User: What is the starting design, and how does it sit on its target?

Target sequence: MKLSIIVPMCNSEKYIRTCLDSLVKQDLCIDDYEIIIINYGSSDNSEEIVKEYMKQYPQILLYSQENGGQSKARNKGISLARGQYVCLVHSPYN

Starting binder: QVQLQESGGGLVQAGGSLRLSCAASGSDISDYYVGWYRQAPGKQREFVAISDGRSPYYAGSVKGRFTISRDNAKNTVYLQMNSLEPEDTAVYYCNVRRPGSNYWGQGTQVTVSA

Predicted structure:
């Protein structure tokens, strides 16, 4: 595992699809990177959109938690990450 | 490290049923995402089912006919396949993954005759 991409996500239904489209186009083997989505209290279609992508892209992993803020979600994603390098991506939200 | 061994494939007539098994060894997979994919000759590997231990997801073509499940005590993933159609003919692959780990089985052949 070379790269972990951490995406904290809350109420991002307008943007998460565009974000995921860019992330799945990495020039890396599927086994060399992971996309870790931390859904923290979304009430919109954000979670369903991510699950749709997980059907096609096995490198995407989804973990849900209560809304304790973006920093807590980011820290959860970092604690899960196992890549040699870690990249933090923010999905725009309200 | 996880090693996956699929079994339960074979030849079956249309309308029949099969239960695929995927035995995991090396590590406990209870906290992994588990899934099934399939590849027909000359086609790309396609999604069949995935489970995170909550609500499973299915490809539209298999929804209502296939059921993914797991037995954590046996460290094993299952795919119950009912009402099989010739279009279900493929090699079926088990997948388990979590952060830092993404493992595939060698596949089991399922052939559905008219």
């Amino acid at each position: 595992m070379k790269l972990s991409i951490i995406v904290p996500m809350c109420n991002s239904e307008k943007y998460i699809r565009t974000c995921l489209d860019s992330l799945v186009k990495q020039d890396l083997c599927i086994d060399d990177y992971e996309i870790i989505i931390i859904n923290y209290g979304s009430s919109d279609n954000s979670e369903e959109i991510v699950k749709e992508y997980m059907k096609q892209y096995p490198q995407i992993l989804l973990y849900s938690q209560e809304n304790g803020g973006q920093s807590k979600a980011r820290n959860k994603g970092i604690s899960l990450a196992r890549g040699q390098y870690v990249c933090l991506v923010h999905s725009p939200y309200n | 490290q996880v090693q996956l061994q699929e079994s339960g494939g074979g030849l079956v007539q249309a309308g029949g049923s099969l239960r695929l098994s995927c035995a995991a060894s090396g590590s406990d997979i209870s906290d992994y995402y588990v899934g099934w994919y399939r590849q027909a000759p000359g086609k790309q590997r396609e999604f069949v089912a995935i489970s995170d231990g909550r609500s499973p997801y299915y490809a539209g073509s298999v929804k209502g006919r296939f059921t993914i499940s797991r037995d954590n005590a046996k460290n094993t993933v299952y795919l119950q396949m009912n009402s099989l159609e010739p279009e279900d003919t493929a090699v079926y692959y088990c997948n388990v993954r979590r952060p830092g780990s993404n493992y595939w089985g060698q596949g089991t052949q399922v052939t559905v005759s008219a």

Model: The binder is a nanobody, numbered sequentially along its chain, and the target is a glycosyltransferase family 2 protein from Phocaeicola coprocola, possibly just one domain. Structures and binding effects here are model predictions, so experiments might show otherwise.

The binder's Tyr33, in CDR1, lies against target Met54, Leu61 and Leu62. Its CDR2 Tyr57 and framework Phe47 meet a target helix at Lys55, while framework Trp104 rests on target Pro58. In CDR3, Arg97 hydrogen-bonds to that proline's backbone, Pro99 sits against target Ile36, Leu61, Tyr63 and Leu80, and the Gly100 backbone bonds to target Glu34.

User: Could Tyr33Ala strengthen the binder's hold on the target?

Model: No, predicted binding falls sharply, and the mutant has no reliable pose. Alanine lacks both the ring that covers target Met54, Leu61 and Leu62 and the ability to make tyrosine's hydrogen bond to the Leu62 backbone. It is probably too small for this hydrophobic patch.

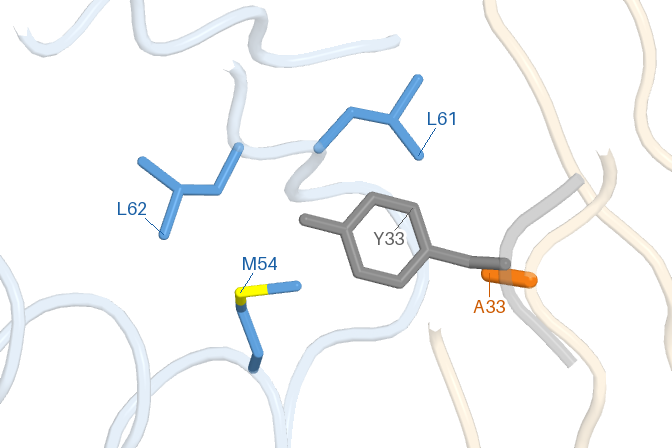
Tyr33Ala, with the old side chain in gray, the new one in orange and target Met54, Leu61 and Leu62 in blue. These views use one predicted model apiece and draw its polar contacts as dashes; some don't hold up in repeat predictions, and the text doesn't count them.

User: Does Tyr58Met with Pro99Phe give better affinity than the best design so far?

Model: No, far poorer predicted affinity, with no dependable placement. The binder's Tyr58 only grazes target Lys55, whereas Pro99 fits against several hydrophobic side chains. That makes bulky phenylalanine the likelier culprit, though this pair cannot prove it.

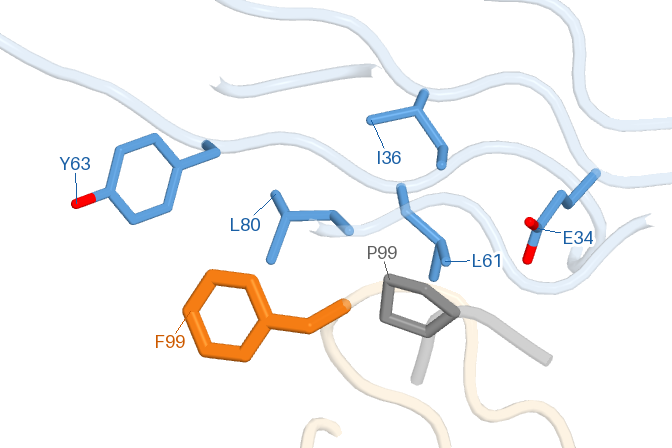
Pro99Phe beside target Glu34, Ile36, Leu61, Tyr63 and Leu80.

User: How do Arg97Lys, Pro99Leu and Gly100Lys together change affinity?

Model: They are predicted to lower it greatly, leaving the pose uncertain. All three alter CDR3 residues that contact the target. Lysine keeps arginine's charge but has fewer hydrogen-bond donors, and the other edits add bulk, so any could be responsible.

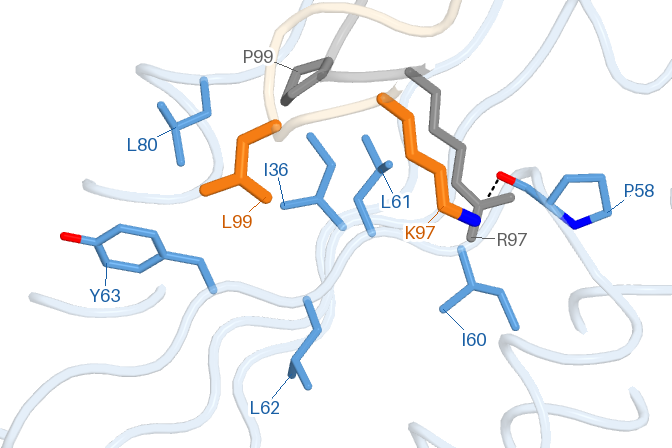
Pro99Leu and Arg97Lys near target Ile36, Pro58, Leu61, Tyr63 and Leu80.

User: Could Pro99Phe alone boost binding?

Model: No, modelled binding is much weaker, again without a settled pose. This edit is therefore damaging by itself. The target surface around Leu61 and Tyr63 is hydrophobic, but apparently lacks room for a large ring.

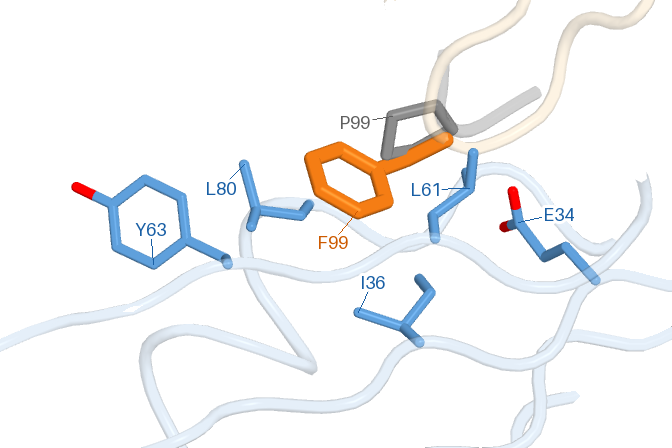
Pro99Phe with target Glu34, Ile36, Leu61, Tyr63 and Leu80.

User: Does Tyr57Asp with Arg97Gln improve on the best design so far?

Model: No, predicted affinity is poorer, and the placement is unreliable. The mutant gives up the ring lying on target Lys51 and Lys55 along with the arginine that holds target Pro58 and Leu61. The two effects cannot be separated here.

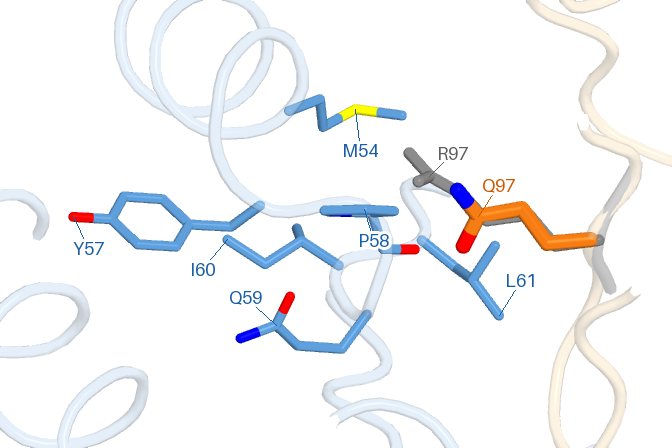
Arg97Gln, laid onto the earlier design's pose, near target Met54, Pro58, Ile60 and Leu61.

User: How does Arg98Gly change affinity?

Model: It probably leaves it unchanged in the model, so the edit is not kept. Arginine and glycine both merely brush target Leu61 and Tyr63, suggesting this side chain contributes little. Elsewhere, the binder's Arg97 gains a bond to the target Met54 backbone, while Pro99 loses target Ile36.

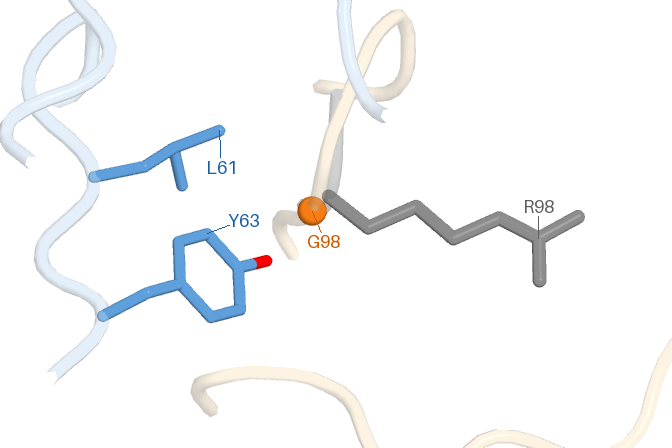
Arg98Gly beside target Leu61 and Tyr63.

User: Could Tyr57Ser, Asn95Arg and Gly100Ala boost binding?

Model: No, binding is expected to drop steeply, and no clear pose emerges. Serine removes the ring from the target's lysines, arginine adds bulk at a CDR3 position without steady contact, and alanine may strain the loop where it bonds to target Glu34. None can be singled out.

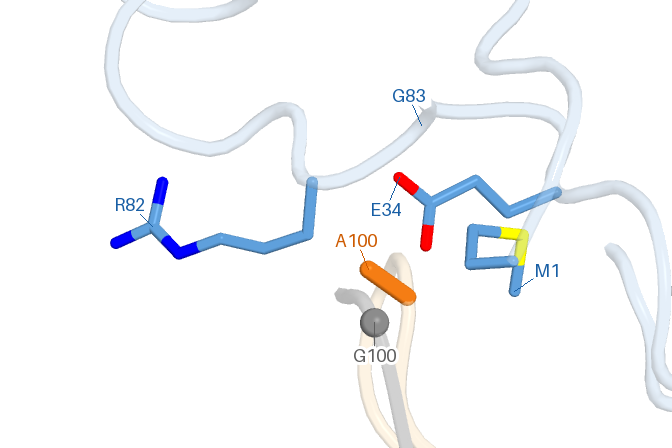
Gly100Ala, laid onto the earlier design's pose, near target Met1, Glu34, Arg82 and Gly83.

User: Does the combination of Asp28Asn, Ser30Arg and Ser101Gly give better affinity?

Model: Yes, predicted affinity is better, and this becomes the best design so far, with all three carried forward. Neither the two CDR1 positions nor the CDR3 one touches the target steadily, before or after, so contacts do not explain the gain.

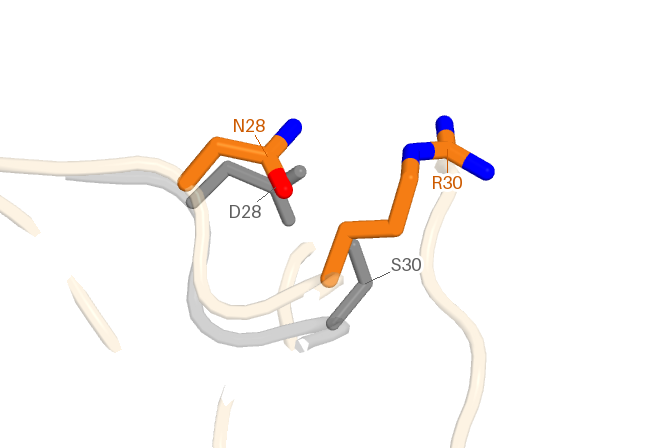
Asp28Asn and Ser30Arg, with no target residue close enough to draw.

User: How do Ile50Leu and Arg97Ser change affinity?

Model: They lower predicted affinity severely, and the pose becomes doubtful. Ile50, in CDR2, only skims target Met54. Serine probably cannot match arginine's reach to target Pro58 and Leu61, making it the stronger suspect.

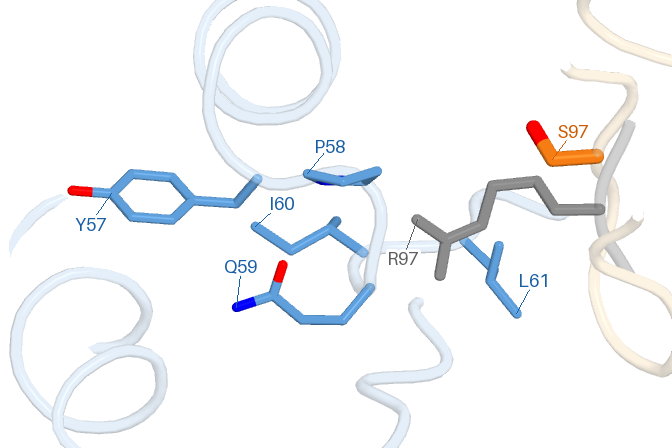
Arg97Ser near target Tyr57, Pro58, Gln59, Ile60 and Leu61.

User: Could Arg98Lys with Pro99Ala boost binding?

Model: Yes, predicted binding rises, and both edits join the best design so far. Lys98 just grazes target Leu61, and Ala99 keeps only target Tyr63 among proline's partners.

The pose also shifts. The binder's Tyr37 now rests on target Pro58, and its Arg97 and Asn102 bond to the backbones of target Ile60 and Pro58, respectively. In exchange, Tyr33 and Gly100 lose their hydrogen bonds, and the binder's Tyr57 leaves target Lys51. The smaller alanine may permit this new seating, but neither edit is isolated.

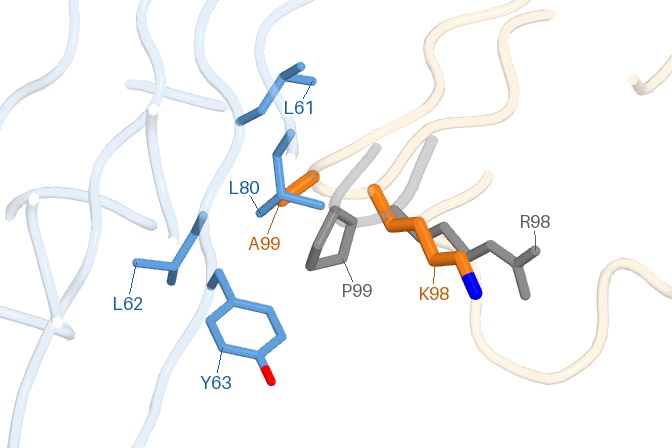
Pro99Ala and Arg98Lys, with the old binder laid onto the new pose, near target Leu61, Leu62, Tyr63 and Leu80.

User: Does Tyr57Asp with Asn102Ser beat the best design so far?

Model: No, its predicted affinity is poorer. Aspartate forms a salt bridge with target Lys55, but serine loses asparagine's bond to the target Pro58 backbone and its packing on Leu61. The binder's Arg97 also releases target Ile60. These losses seem to outweigh the new charge pair.

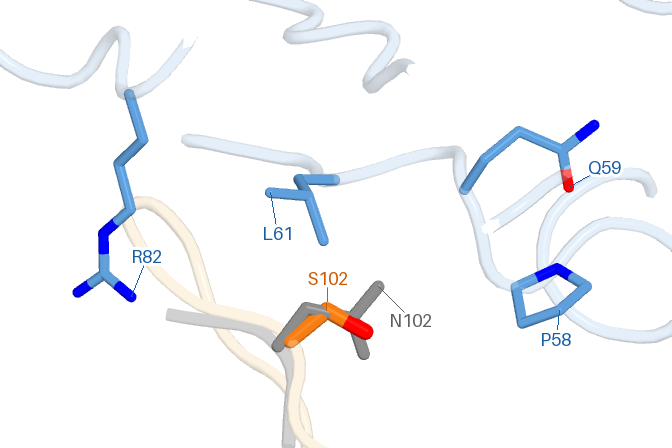
Asn102Ser near target Pro58, Gln59, Leu61 and Arg82.

User: How does Tyr57Asp alone change affinity?

Model: It raises predicted affinity and is carried into the best design so far. Aspartate still lies against target Lys55, as tyrosine does, and adds a salt bridge, the likely source of the gain. That identifies Asn102Ser as the harmful edit in the previous mutant.

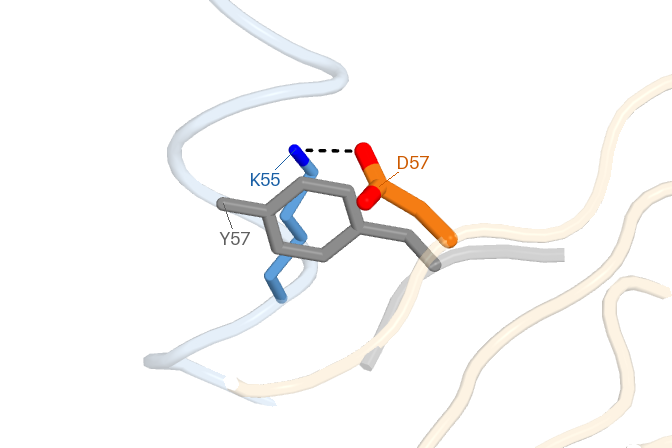
Tyr57Asp beside target Lys55.

User: Could Ile50Arg with Gly100Ser boost binding?

Model: No, computed binding is far weaker, with no trustworthy pose. Arginine puts a positive charge where isoleucine brushes target Met54 and Lys55, inviting repulsion. Serine adds a side chain where glycine skims target Leu61, Leu80 and Arg82. Either could be the problem.

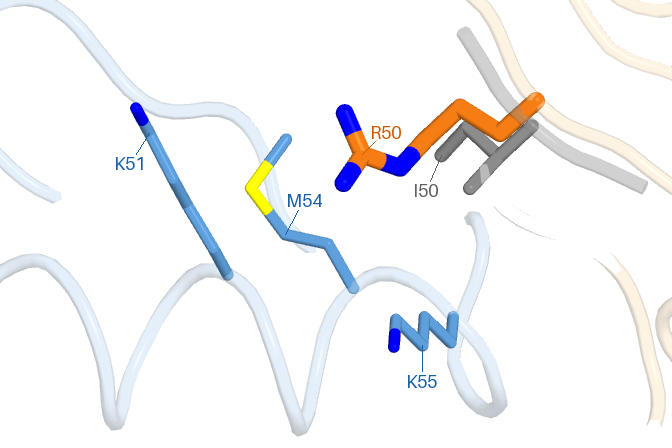
Ile50Arg near target Lys51, Met54 and Lys55.

User: Does Asp57Asn with Lys98Arg give better affinity?

Model: No, predicted affinity is about equal, and neither is kept. Asparagine replaces the salt bridge to target Lys55 with a hydrogen bond, while position 98 still only grazes target Leu61. A new salt bridge between binder Asp52 and target Lys51 may compensate, so a neutral polar partner for Lys55 looks workable.

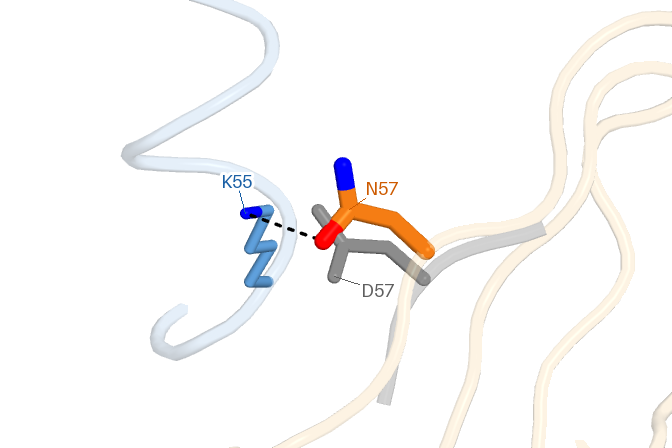
Asp57Asn beside target Lys55.

User: How does Gly100Leu change affinity?

Model: It is predicted to lower it greatly. Leucine packs against target Leu80, which glycine only skims, and the binder's Arg97 gains a bond to the backbone of target Tyr57. These contacts do not explain the loss. The loop may need glycine's flexibility or small size, since every mutant replacing it fares badly.

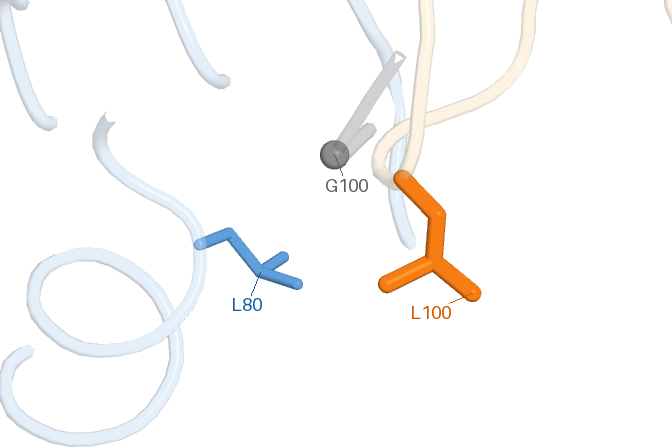
Gly100Leu beside target Leu80.

User: Could Tyr33His with Gly101Ser boost binding?

Model: No, predicted binding weakens. Histidine still rests on target Met54, and serine, like glycine, just brushes target Leu61 and Arg82. With contacts unchanged, the cause is unclear, though a more polar ring or a stiffer loop could each contribute.

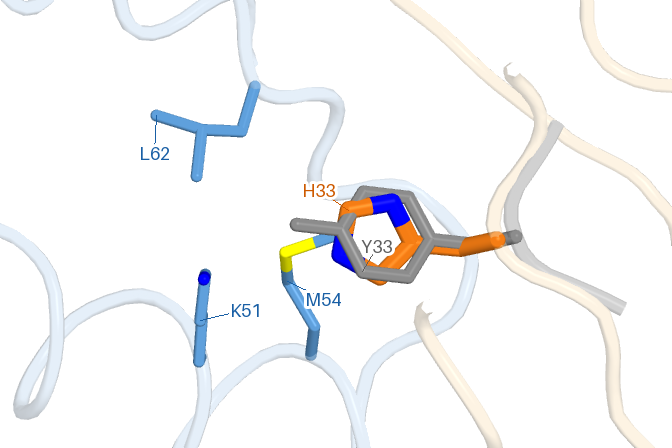
Tyr33His near target Lys51, Met54 and Leu62.

User: Does Arg97Asn give better affinity than the best design so far?

Model: No, predicted affinity is far poorer, and no reliable pose remains. By now arginine bonds to the backbones of target Met54, Pro58 and Ile60 and packs against Met54, Pro58 and Leu61. Asparagine is probably too short to span those backbone oxygens, and this single edit shows how much the model depends on Arg97.

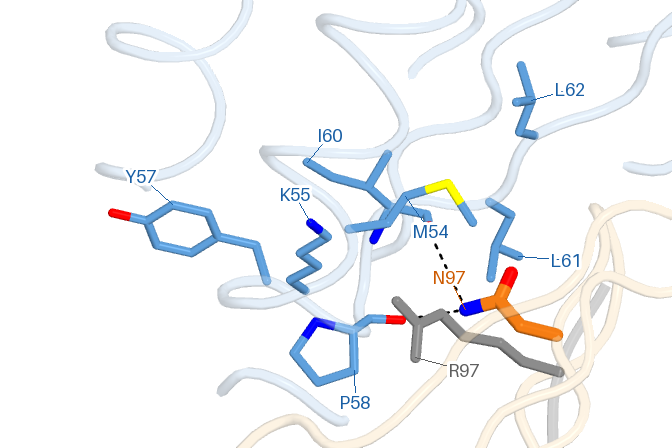
Arg97Asn near target Met54, Pro58, Ile60 and Leu61.

User: How does Tyr33Phe change affinity?

Model: It leaves predicted affinity about the same and is not kept. Phenylalanine retains target Met54 and also reaches Lys51 and Leu62, while binder Asp52 pairs with target Lys51. In this pose, the ring appears to matter more than the hydroxyl.

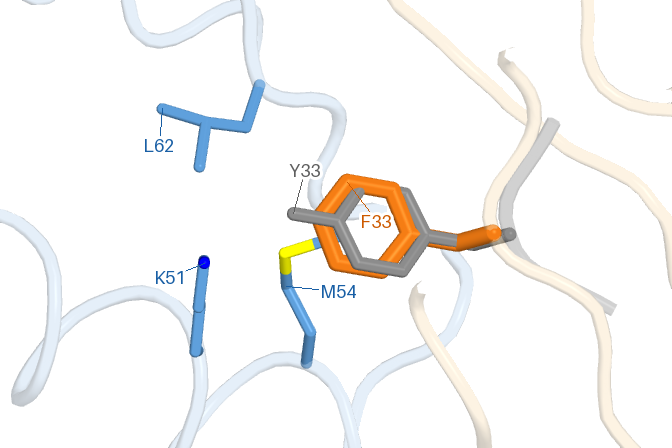
Tyr33Phe near target Lys51, Met54 and Leu62.

User: Could Asp52Gln, Arg97Gly and Gly101Ala boost binding?

Model: No, modelled binding falls drastically, without a credible pose. The binder's Asp52 and Gly101 touch the target only lightly. Removing the Arg97 side chain and its hydrogen bonds is probably enough to explain the result, although the other edits may contribute.

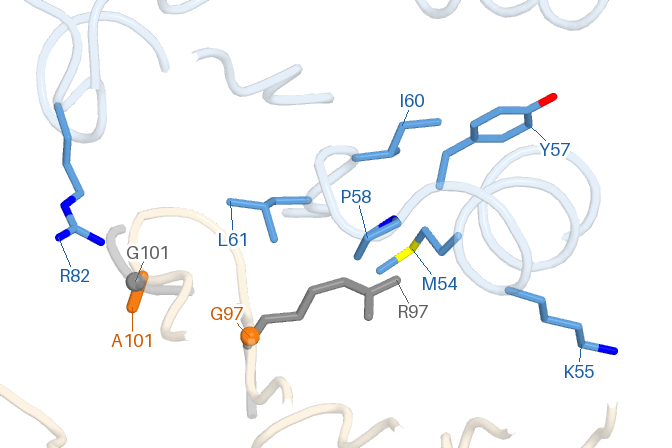
Arg97Gly and Gly101Ala near target Met54, Pro58, Ile60, Leu61 and Arg82.

User: Which design is best overall?

Model: It is the one carrying Asp28Asn, Ser30Arg, Tyr57Asp, Arg98Lys, Pro99Ala and Ser101Gly. Its predicted binding is far better than the starting design's, and its interface is modelled with confidence.

Final binder: QVQLQESGGGLVQAGGSLRLSCAASGSNIRDYYVGWYRQAPGKQREFVAISDGRSPDYAGSVKGRFTISRDNAKNTVYLQMNSLEPEDTAVYYCNVRKAGGNYWGQGTQVTVSA

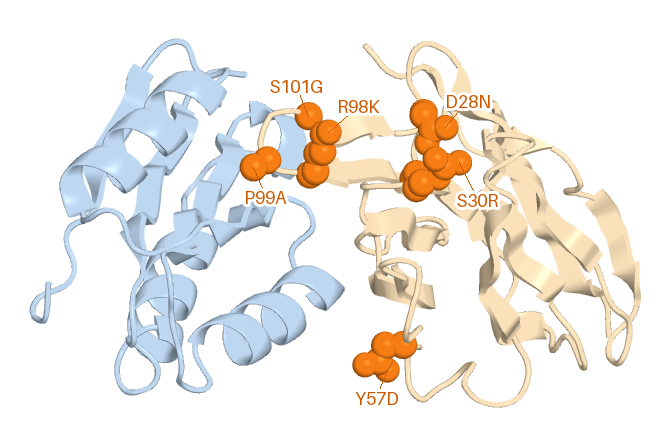
The whole final complex, with the target pale blue, the binder pale orange and side chains that differ from the start as orange spheres.

User: What does this target want from a binder?

Model: The predictions favor hydrogen bonds to the exposed target backbone from Met54 to Ile60. The binder's Arg97 is central, supported by Asn102 at target Pro58 and framework Tyr37 at target Met54 and Lys55. Binder Phe47 and Trp104 add packing on target Lys55 and Pro58, respectively.

They also favor tyrosine or phenylalanine at binder position 33 to cover target Met54, and aspartate, or possibly asparagine, at 57 to meet target Lys55. The CDR3 tip does best kept small, with alanine at 99 against target Tyr63 and glycines at 100 and 101, while position 98 is tolerant. The predictions argue against replacing Arg97, shortening Asn102, stripping the ring from 33 or adding bulk at 99 or 100, even when that offers more hydrophobic contact.